Student: What surface does this minibinder cover on its target, the transcription regulator PadR N-terminal domain-containing protein from Rhodospirillaceae?

The target sequence is MDISNKGLILLNLQTICLGVLYSGSKSGYELHKTINTDLKHFQTASFGALYPALGKLEAKKLITSDGKNNSIQASSLPKKIYTITANGRTVFGVQIQKTRAEEKLTSDFLAAFYFAEHLPAENIAALIDGQSAKLQDEYRDLISAPLSRMPEGKRFGIRYTIAINRAATAFLKGEGSAIQATLRRSSKK

The 64-residue starting binder is MLSVEELDRLLEEMYIVLEAQADEFHAKVKAGELSPEEARRQSRALSEAFEARDRMYKAVEKRR

The predicted pose of the binder on its target:
């Protein structure tokens, strides 16, 4: 598939926020946490991206916030709670149906191998071990998801990510060992 | 030192404080209460605080 830079993260983030709020009102912190935990294998969001996205949605009257702020103490400050409006639900439905998904895949790990002849054998081994550890950590996170409690679409996404993870892991076990052996012979000094 | 639960509470409190500070900053800009230089300074300080909080959030996620 052609990978293109047509998807805008801010546009996608506004739609994601509407979708998360569709299920119930949330504070900004709860929204941030939901995006960066439940969706972390698909999309993430910084505070710097989320705050203006919520502001734009509120300006368009697609969400509201209630003023549960109580300026007594920093540790007792009330949470600002966001609620999707009827118009927000309508806009979400239209936008999600028109969305075309685009992926951008870059890898510092793979880029390092483009220059492998400049790396000592120890560095190559560390790169492979590091990538394998990252894949194993990701796998543990993915299999800890309560799949039986998820709608079908969410389960599909987790299963897709697991399939890619398992293929990459298997590749490193076979091809990673082979490339290390080859490069050790080439770097005899 | 701090437990994951204590770090979670700190992260939430930081979010709430930063959200309130961002709201106050933008209200002052809309009201014309800040010079352009003051607005740029405060915007940079808020951005740096947001990024520092996000780094802490990621570190806490690794400890779960």
């Amino acid at each position: 598939m052609d990978i293109s830079n047509k998807g805008l993260i801010l546009l996608n983030l506004q739609t994601i926020c509407l979708g998360v709020l569709y299920s119930g009102s949330k504070s900004g912190y709860e929204l941030h946490k939901t995006i960066n935990t439940d969706l972390k294998h698909f999309q993430t969001a910084s505070f710097g991206a989320l705050y203006p996205a919520l502001g734009k949605l509120e300006a368009k009257k697609l969400i509201t916030s209630d003023g549960k702020n109580n300026s007594i103490q920093a540790s007792s400050l009330p949470k600002k709670i966001y609620t999707i409006t009827a118009n927000g639900r309508t806009v979400f439905g239209v936008q999600i149906q028109k969305t075309r998904a685009e992926e951008k895949l870059t890898s510092d790990f793979l880029a390092a191998f483009y220059f492998a002849e400049h790396l000592p054998a120890e560095n190559i081994a560390a790169l492979i071990d590091g990538q394998s550890a990252k894949l194993q950590d990701e796998y543990r996170d993915l299999i800890s998801a309560p799949l039986s409690r998820m709608p079908e679409g969410k389960r599909f996404g987790i299963r897709y990510t697991i399939a890619i993870n398992r293929a990459a892991t298997a590749f490193l076990k076979g091809e990673g060992s082979a490339i290390q052996a080859t490069l050790r012979r080439s770097s005899k000094k | 030192m701090l437990s994951v639960e204590e770090l979670d509470r700190l992260l939430e409190e930081m979010y709430i404080v930063l959200e309130a500070q961002a709201d106050e900053f933008h209200a002052k800009v809309k009201a014309g209460e800040l010079s352009p230089e003051e607005a740029r300074r405060q915007s940079r300080a808020l951005s740096e605080a947001f990024e520092a909080r996000d780094r802490m959030y990621k570190a806490v996620e690794k400890r779960r």

Tutor: Its two helices lie across a patch of helices and loops, where aromatic side chains sit alongside lysines. Every structure and outcome here is computed, and none is measured.

Student: In the binder's first helix, Glu19 rests against target Tyr51 and Lys80 and hydrogen-bonds to Tyr82. What does Glu19Tyr do?

Tutor: The modelled interaction gets much weaker, and no reliable binding arrangement emerges. A bulky neutral ring probably replaces an acid poorly beside that lysine. The starting design remains the incumbent, our best so far.

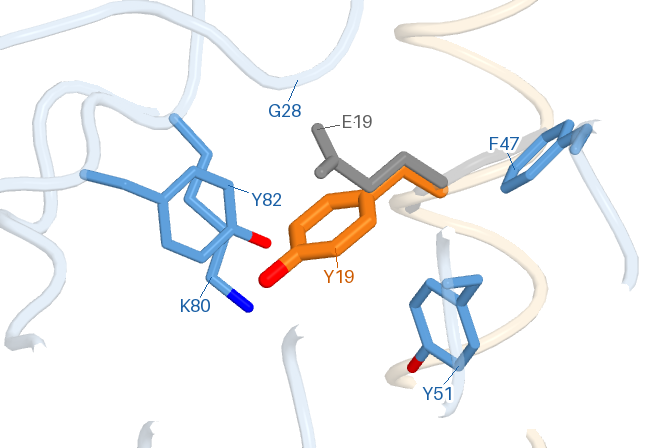
Glu19Tyr overlaid on the incumbent's pose near target Tyr51, Lys80 and Tyr82, with the old side chain gray, the new one orange and target residues blue. These views use one predicted model apiece and draw its polar contacts as dashes; the text goes by what most predictions agree on, which may be fewer bonds.

Student: The binder's terminal Arg64 sits near another positive charge, target Lys33. What about Arg64Lys?

Tutor: The prediction is about level, so the incumbent stays. Binder Asp8 gains a salt bridge to target Lys33 and binder Leu11 meets target Tyr29, but the swap leaves the like charges together.

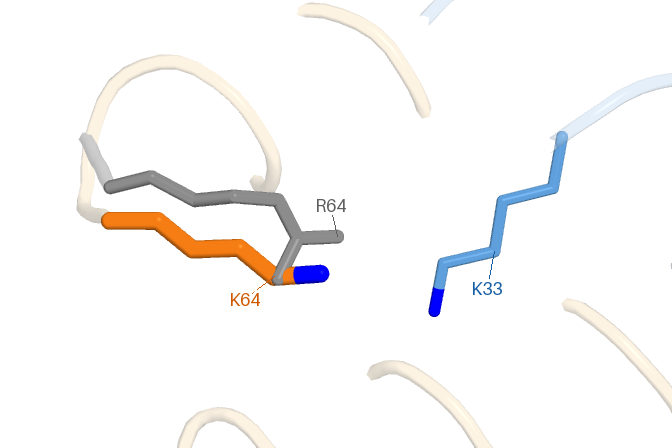
Arg64Lys beside target Lys33.

Student: Binder Glu12 touches target Tyr29 and salt-bridges to Lys79, binder Ile16 meets target Leu77 and Lys79, and binder Phe50, in the second helix, covers target Phe47 and Gly48. How do Glu12Phe, Ile16Leu and Phe50Val fare together?

Tutor: They come out far behind in the prediction and are dropped. There is no dependable pose to inspect. Losing the salt bridge or shrinking the aromatic side chain could each be costly.

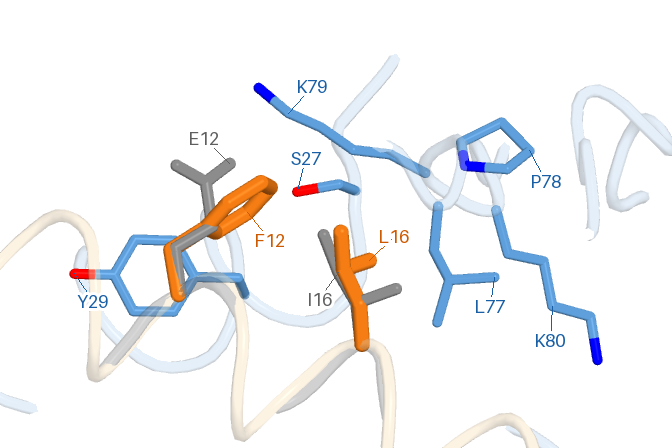
Glu12Phe and Ile16Leu overlaid on the incumbent's pose near target Tyr29, Leu77 and Lys79.

Student: In the first helix, Tyr15 contacts target Gly28, Tyr29, His32 and Phe47, hydrogen-bonding to the glycine's backbone, while binder Ala22 touches target Tyr51. What follows from Tyr15Trp with Ala22Gly?

Tutor: The modelled interaction gets stronger, making this the incumbent. Trp15 loses the hydrogen bond and trades target Phe47 for Leu50. Gly22 makes a backbone hydrogen bond to target Tyr51, and binder Asp54 settles against target Phe47. A broader ring or a closer backbone approach may help, but the two cannot be separated.

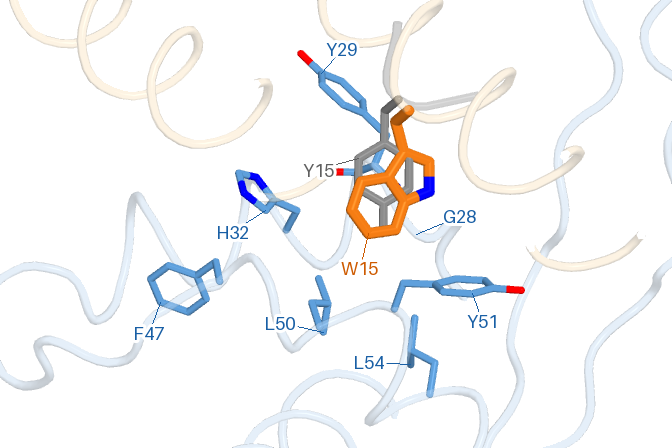
Tyr15Trp among target Gly28, Tyr29, His32, Phe47 and Leu50.

Student: Binder Glu12 still lies against target Tyr29 and pairs with Lys79. What happens with Glu12Trp alone?

Tutor: It falls far behind in the prediction and is discarded, with no trustworthy placement on the target. Tryptophan cannot form the salt bridge and may be too large for the site.

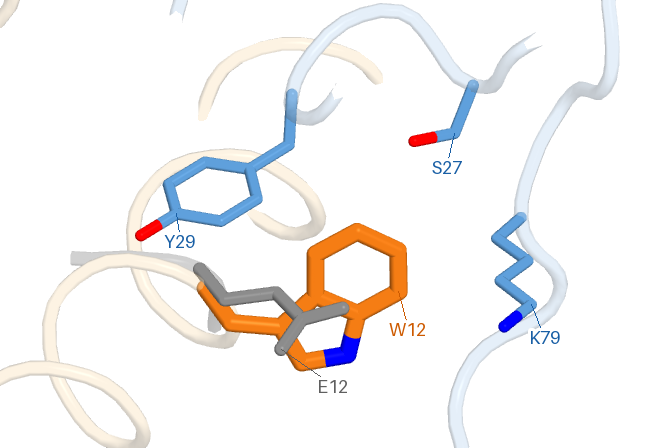
Glu12Trp near target Ser27, Tyr29 and Lys79.

Student: Next come Trp15Phe, Ile16Thr and Tyr57Phe. The tryptophan touches target Gly28, Tyr29, His32 and Leu50, the isoleucine target Leu77 and Lys79, and the second-helix tyrosine target His32 and Asn36. What is the result?

Tutor: This variant comes out ahead in the prediction and becomes the incumbent. Phe15 contacts target Tyr29, His32 and Phe47, Thr16 keeps target Lys79, and Phe57 adds target Lys33 to that position's partners. Plain phenyl rings may fit this aromatic surface well, though no single swap can take the credit.

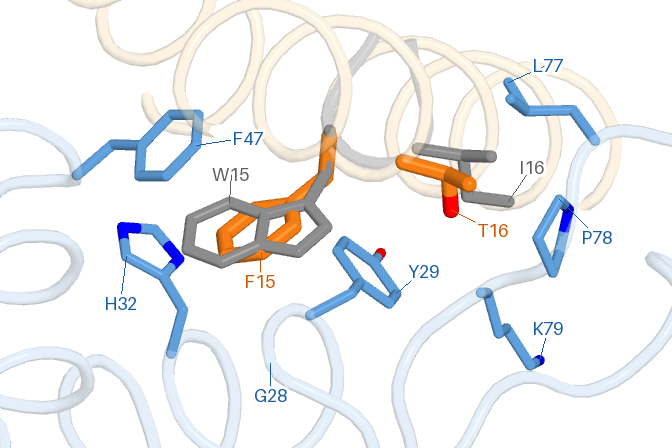
Trp15Phe and Ile16Thr with target Tyr29, His32, Phe47 and Lys79.

Student: Arg53, in the binder's second helix, reaches target Tyr29 and His32 in the starting design but has no consistent partner in the incumbent. What does Arg53Leu do?

Tutor: It makes the modelled interaction stronger and is carried forward. Leu53 leans on target Phe47, although binder Phe15 loses target His32. The likely benefit is that a flexible, unpaired charge gives way to a hydrophobic side chain beside an aromatic ring.

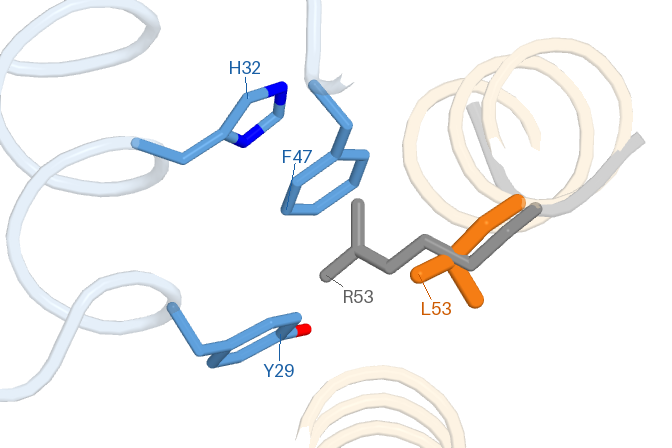
Arg53Leu with target Tyr29, His32 and Phe47.

Student: Leu46, in the same helix, only grazes target Tyr51. How about Leu46Lys?

Tutor: The prediction hardly moves, and leucine stays. Lysine brushes the same ring just as lightly, so the position is probably too peripheral to matter much.

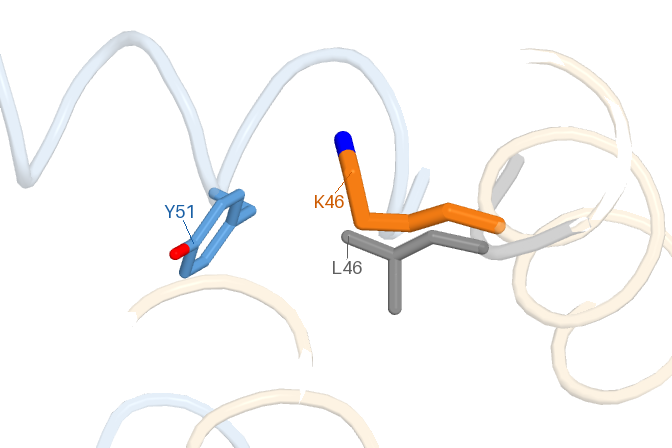
Leu46Lys near target Tyr51.

Student: Binder Leu11 rests on target Tyr29, binder Glu24 skims target Asn70, and binder Arg64 remains near target Lys33. What of Leu11Met, Glu24His and Arg64Gln?

Tutor: They roughly tie with the incumbent in the prediction and are not kept. Met11 holds the tyrosine contact, His24 and Gln64 find no lasting partners, and binder Phe57 loses target Asn36. Relieving the charge repulsion either matters little or is offset by the other changes.

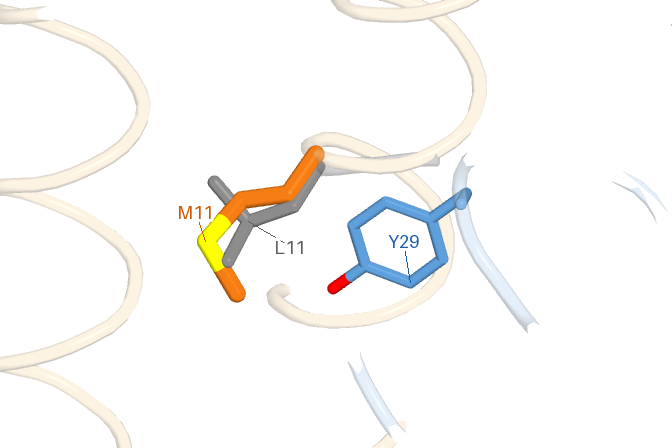
Leu11Met beside target Tyr29.

Student: Binder Glu12 now hydrogen-bonds to target Ser27, touches Tyr29 and salt-bridges to Lys79, with the target's acidic Glu30 nearby. Binder Gly22 bonds through its backbone to target Tyr51. What do Glu12Asn and Gly22Lys do?

Tutor: The modelled interaction gets weaker, so the incumbent stands. Asn12 keeps target Tyr29 but offers Lys79 only a hydrogen bond. Lys22 lies against target Tyr51 without the backbone bond, and binder Phe50 loses target Gly48 and Tyr51. Either the missing charge pair or crowding around that tyrosine could be responsible.

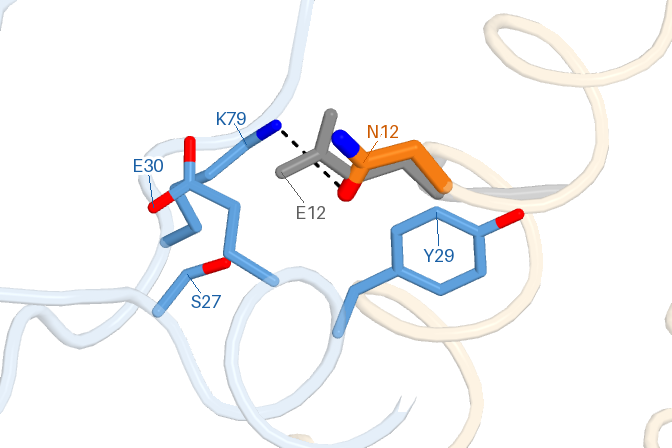
Glu12Asn among target Ser27, Tyr29, Glu30 and Lys79.

Student: Consider Leu11Gln, Glu19Asp and Phe50Ile. The leucine touches target Tyr29, the glutamate target Tyr51, Lys80 and Tyr82, and the phenylalanine target Phe47, Gly48 and Tyr51. Where does this variant land?

Tutor: Far behind in the prediction, and it is set aside. Its pose is too uncertain to read contacts from. Aspartate keeps the charge but may lack the reach, while the other swaps remove hydrophobic surface. Any of them could contribute.

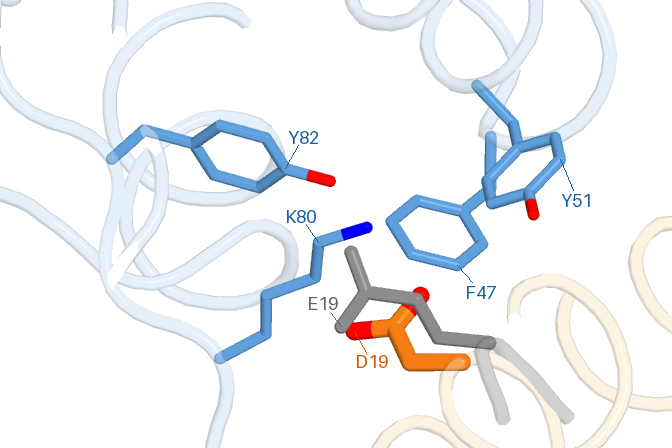
Glu19Asp near target Phe47, Tyr51, Lys80 and Tyr82.

Student: Asp54, in the binder's second helix, nestles against target Ser46 and Phe47, hydrogen-bonding to target His32 and the Phe47 backbone. What about Asp54Ala?

Tutor: This single swap makes the modelled interaction much weaker, so aspartate stays. Ala54 scarcely reaches target Phe47, and both hydrogen bonds vanish. Binder Phe57 picks up a contact with that ring without making up the loss. The aspartate probably anchors this helix through well-placed polar bonds that a methyl group cannot supply.

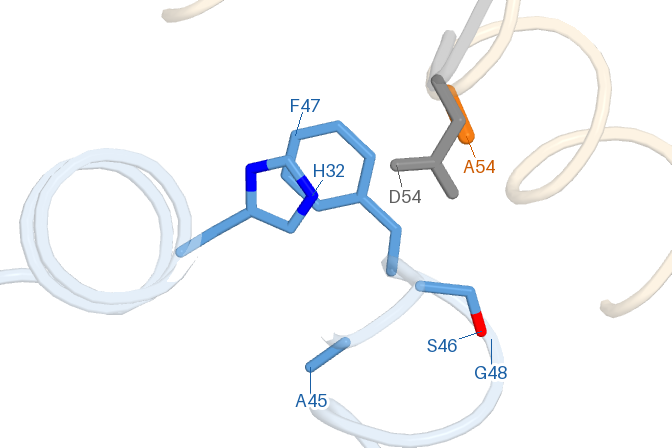
Asp54Ala with target His32, Ser46 and Phe47.

Student: Binder Asp23 hydrogen-bonds to target Tyr51 through both backbone and side chain, and salt-bridges to Lys80. Binder Glu19 still meets target Tyr51, Lys80 and Tyr82, and binder Leu53 target Phe47. How do Glu19Thr, Asp23Glu and Leu53Phe compare?

Tutor: They come out behind in the prediction and are not adopted. Thr19 retains only target Tyr51. Glu23 keeps the salt bridge and backbone bond but loses the side-chain hydrogen bond, while Phe53 still touches target Phe47. The thinner polar network is a plausible cause, though no swap is isolated.

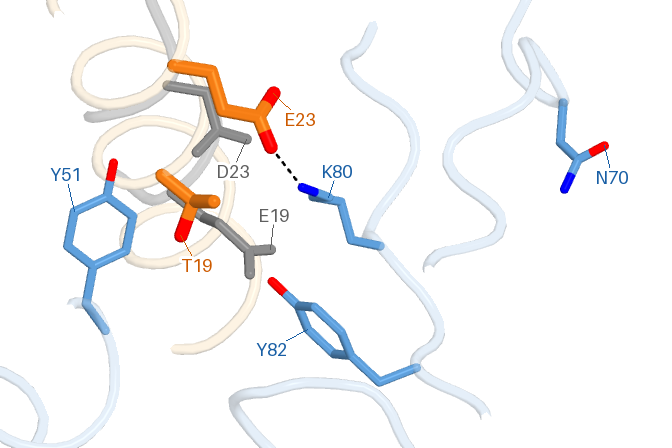
Asp23Glu and Glu19Thr near target Tyr51, Lys80 and Tyr82.

Student: Binder Glu13 touches target Leu77, binder Phe15 covers target Gly28, Tyr29 and Phe47, and binder Leu53 shares that last partner. What happens with Glu13Asp, Phe15Arg and Leu53Met?

Tutor: The modelled interaction gets far weaker, leaving the incumbent in place. All three keep the same partners, so the contacts do not explain it. One possibility is the cost of burying arginine's charge among aromatic rings.

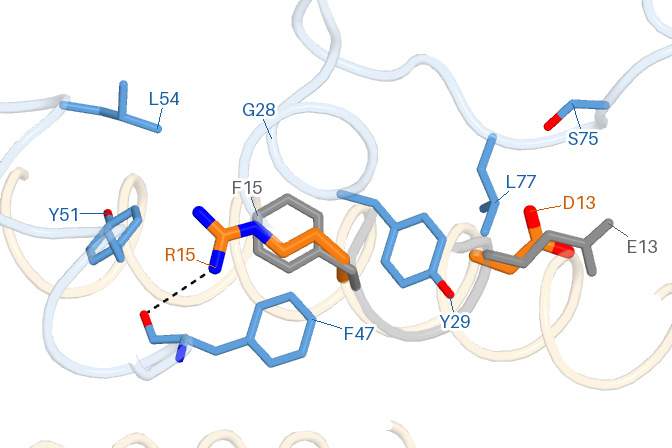
Phe15Arg and Glu13Asp with target Gly28, Tyr29, Phe47 and Leu77.

Student: With binder Glu19 against target Tyr51 and Lys80 and bonded to Tyr82, and binder Arg64 near target Lys33, what do Glu19Tyr and Arg64Lys do in this incumbent?

Tutor: The pair comes out far behind in the prediction and is dropped. Tyr19 keeps all those partners, even the hydrogen bond, and Lys64 still faces a like charge. The earlier single swaps point to position 19, where the missing negative charge or added bulk may outweigh the preserved contacts.

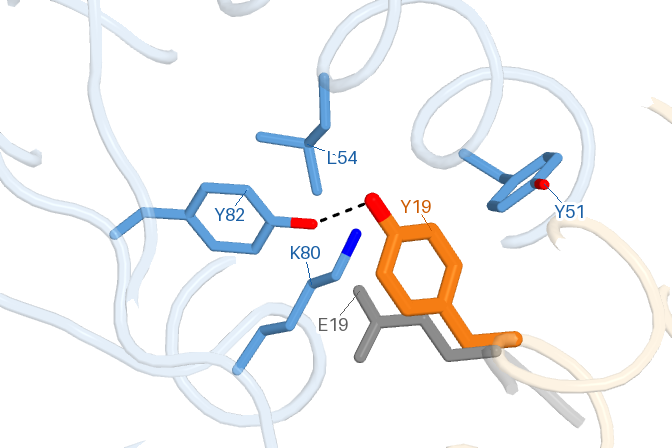
Glu19Tyr among target Tyr51, Leu54, Lys80 and Tyr82.

Student: Glu61, late in the binder's second helix, just brushes target Lys33 and Thr37, and binder Arg64 is near the same lysine. What about Glu61Asp with Arg64Tyr?

Tutor: The prediction is essentially unchanged, as is the incumbent. Asp61 skims target Thr37 and Lys40, and Tyr64 has no stable contact. This end of the binder seems to contribute little.

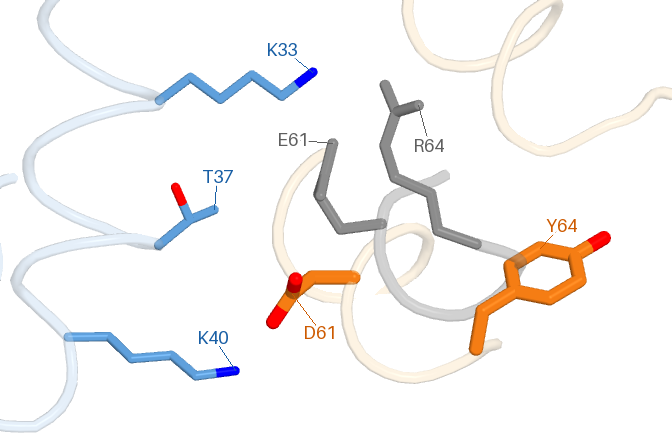
Glu61Asp and Arg64Tyr near target Lys33, Thr37 and Lys40.

Student: Binder Phe57 spans target Tyr29, His32, Lys33 and Asn36. Binder Val17 lightly touches target Leu77, as binder Glu61 does target Lys33 and Thr37. How do Val17Tyr, Phe57Asp and Glu61Thr fare?

Tutor: About even in the prediction, so the incumbent holds. Asp57 shifts to target Phe47, while Tyr17 and Thr61 lack regular partners. Binder Asp54 gains a hydrogen bond to the backbone of target Gly48, and binder Asp8 exchanges its contacts with target Tyr29 for a backbone hydrogen bond. Binder Glu12 also escapes the like charge of target Glu30. These adjustments may compensate for the lost ring.

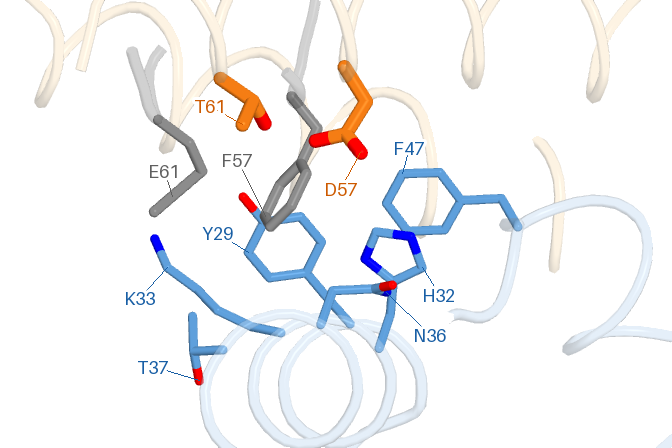
Phe57Asp and Glu61Thr with target Tyr29, His32, Lys33, Asn36 and Phe47.

Student: Which design is best overall?

Tutor: The one carrying Tyr15Phe, Ile16Thr, Ala22Gly, Arg53Leu and Tyr57Phe, which comes out far ahead of the start in the prediction.

Its sequence is MLSVEELDRLLEEMFTVLEAQGDEFHAKVKAGELSPEEARRQSRALSEAFEALDRMFKAVEKRR

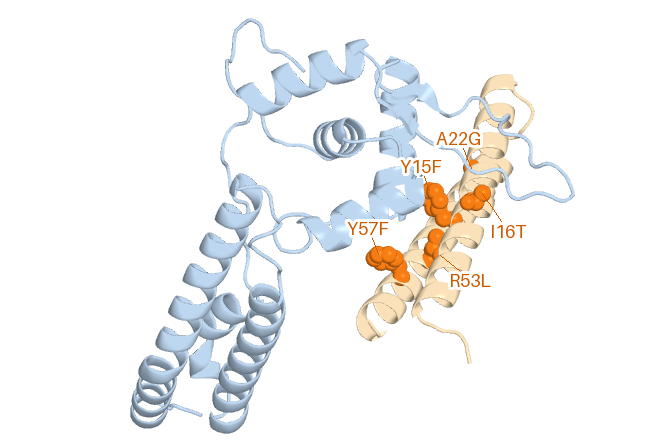
The whole final complex, with the target pale blue, the binder pale orange and side chains that differ from the start as orange spheres.

Student: So what does this target want from a binder?

Tutor: The predictions favor a hydrophobic center flanked by precisely placed acids. Binder Glu12 pairs with target Lys79, binder Glu19 reaches target Lys80 and Tyr82, and binder Asp54 bonds to target His32 and the Phe47 backbone. Single swaps support each of these. Binder Asp23 adds a salt bridge to target Lys80, though its share is less certain.

In the center, they favor leucine over arginine at binder position 53, against target Phe47. Phenylalanines at binder positions 15 and 50, and a small residue at 22 beside target Tyr51, also look suitable, on the evidence of combined swaps. Peripheral binder positions 17, 24, 46, 61 and 64 tolerate the changes tried, and even 57 can lose its ring in one combination.

The predictions argue against replacing the anchoring acids with bulky rings or short side chains and, more tentatively, against putting a charge at binder position 15 or shrinking the ring at 50.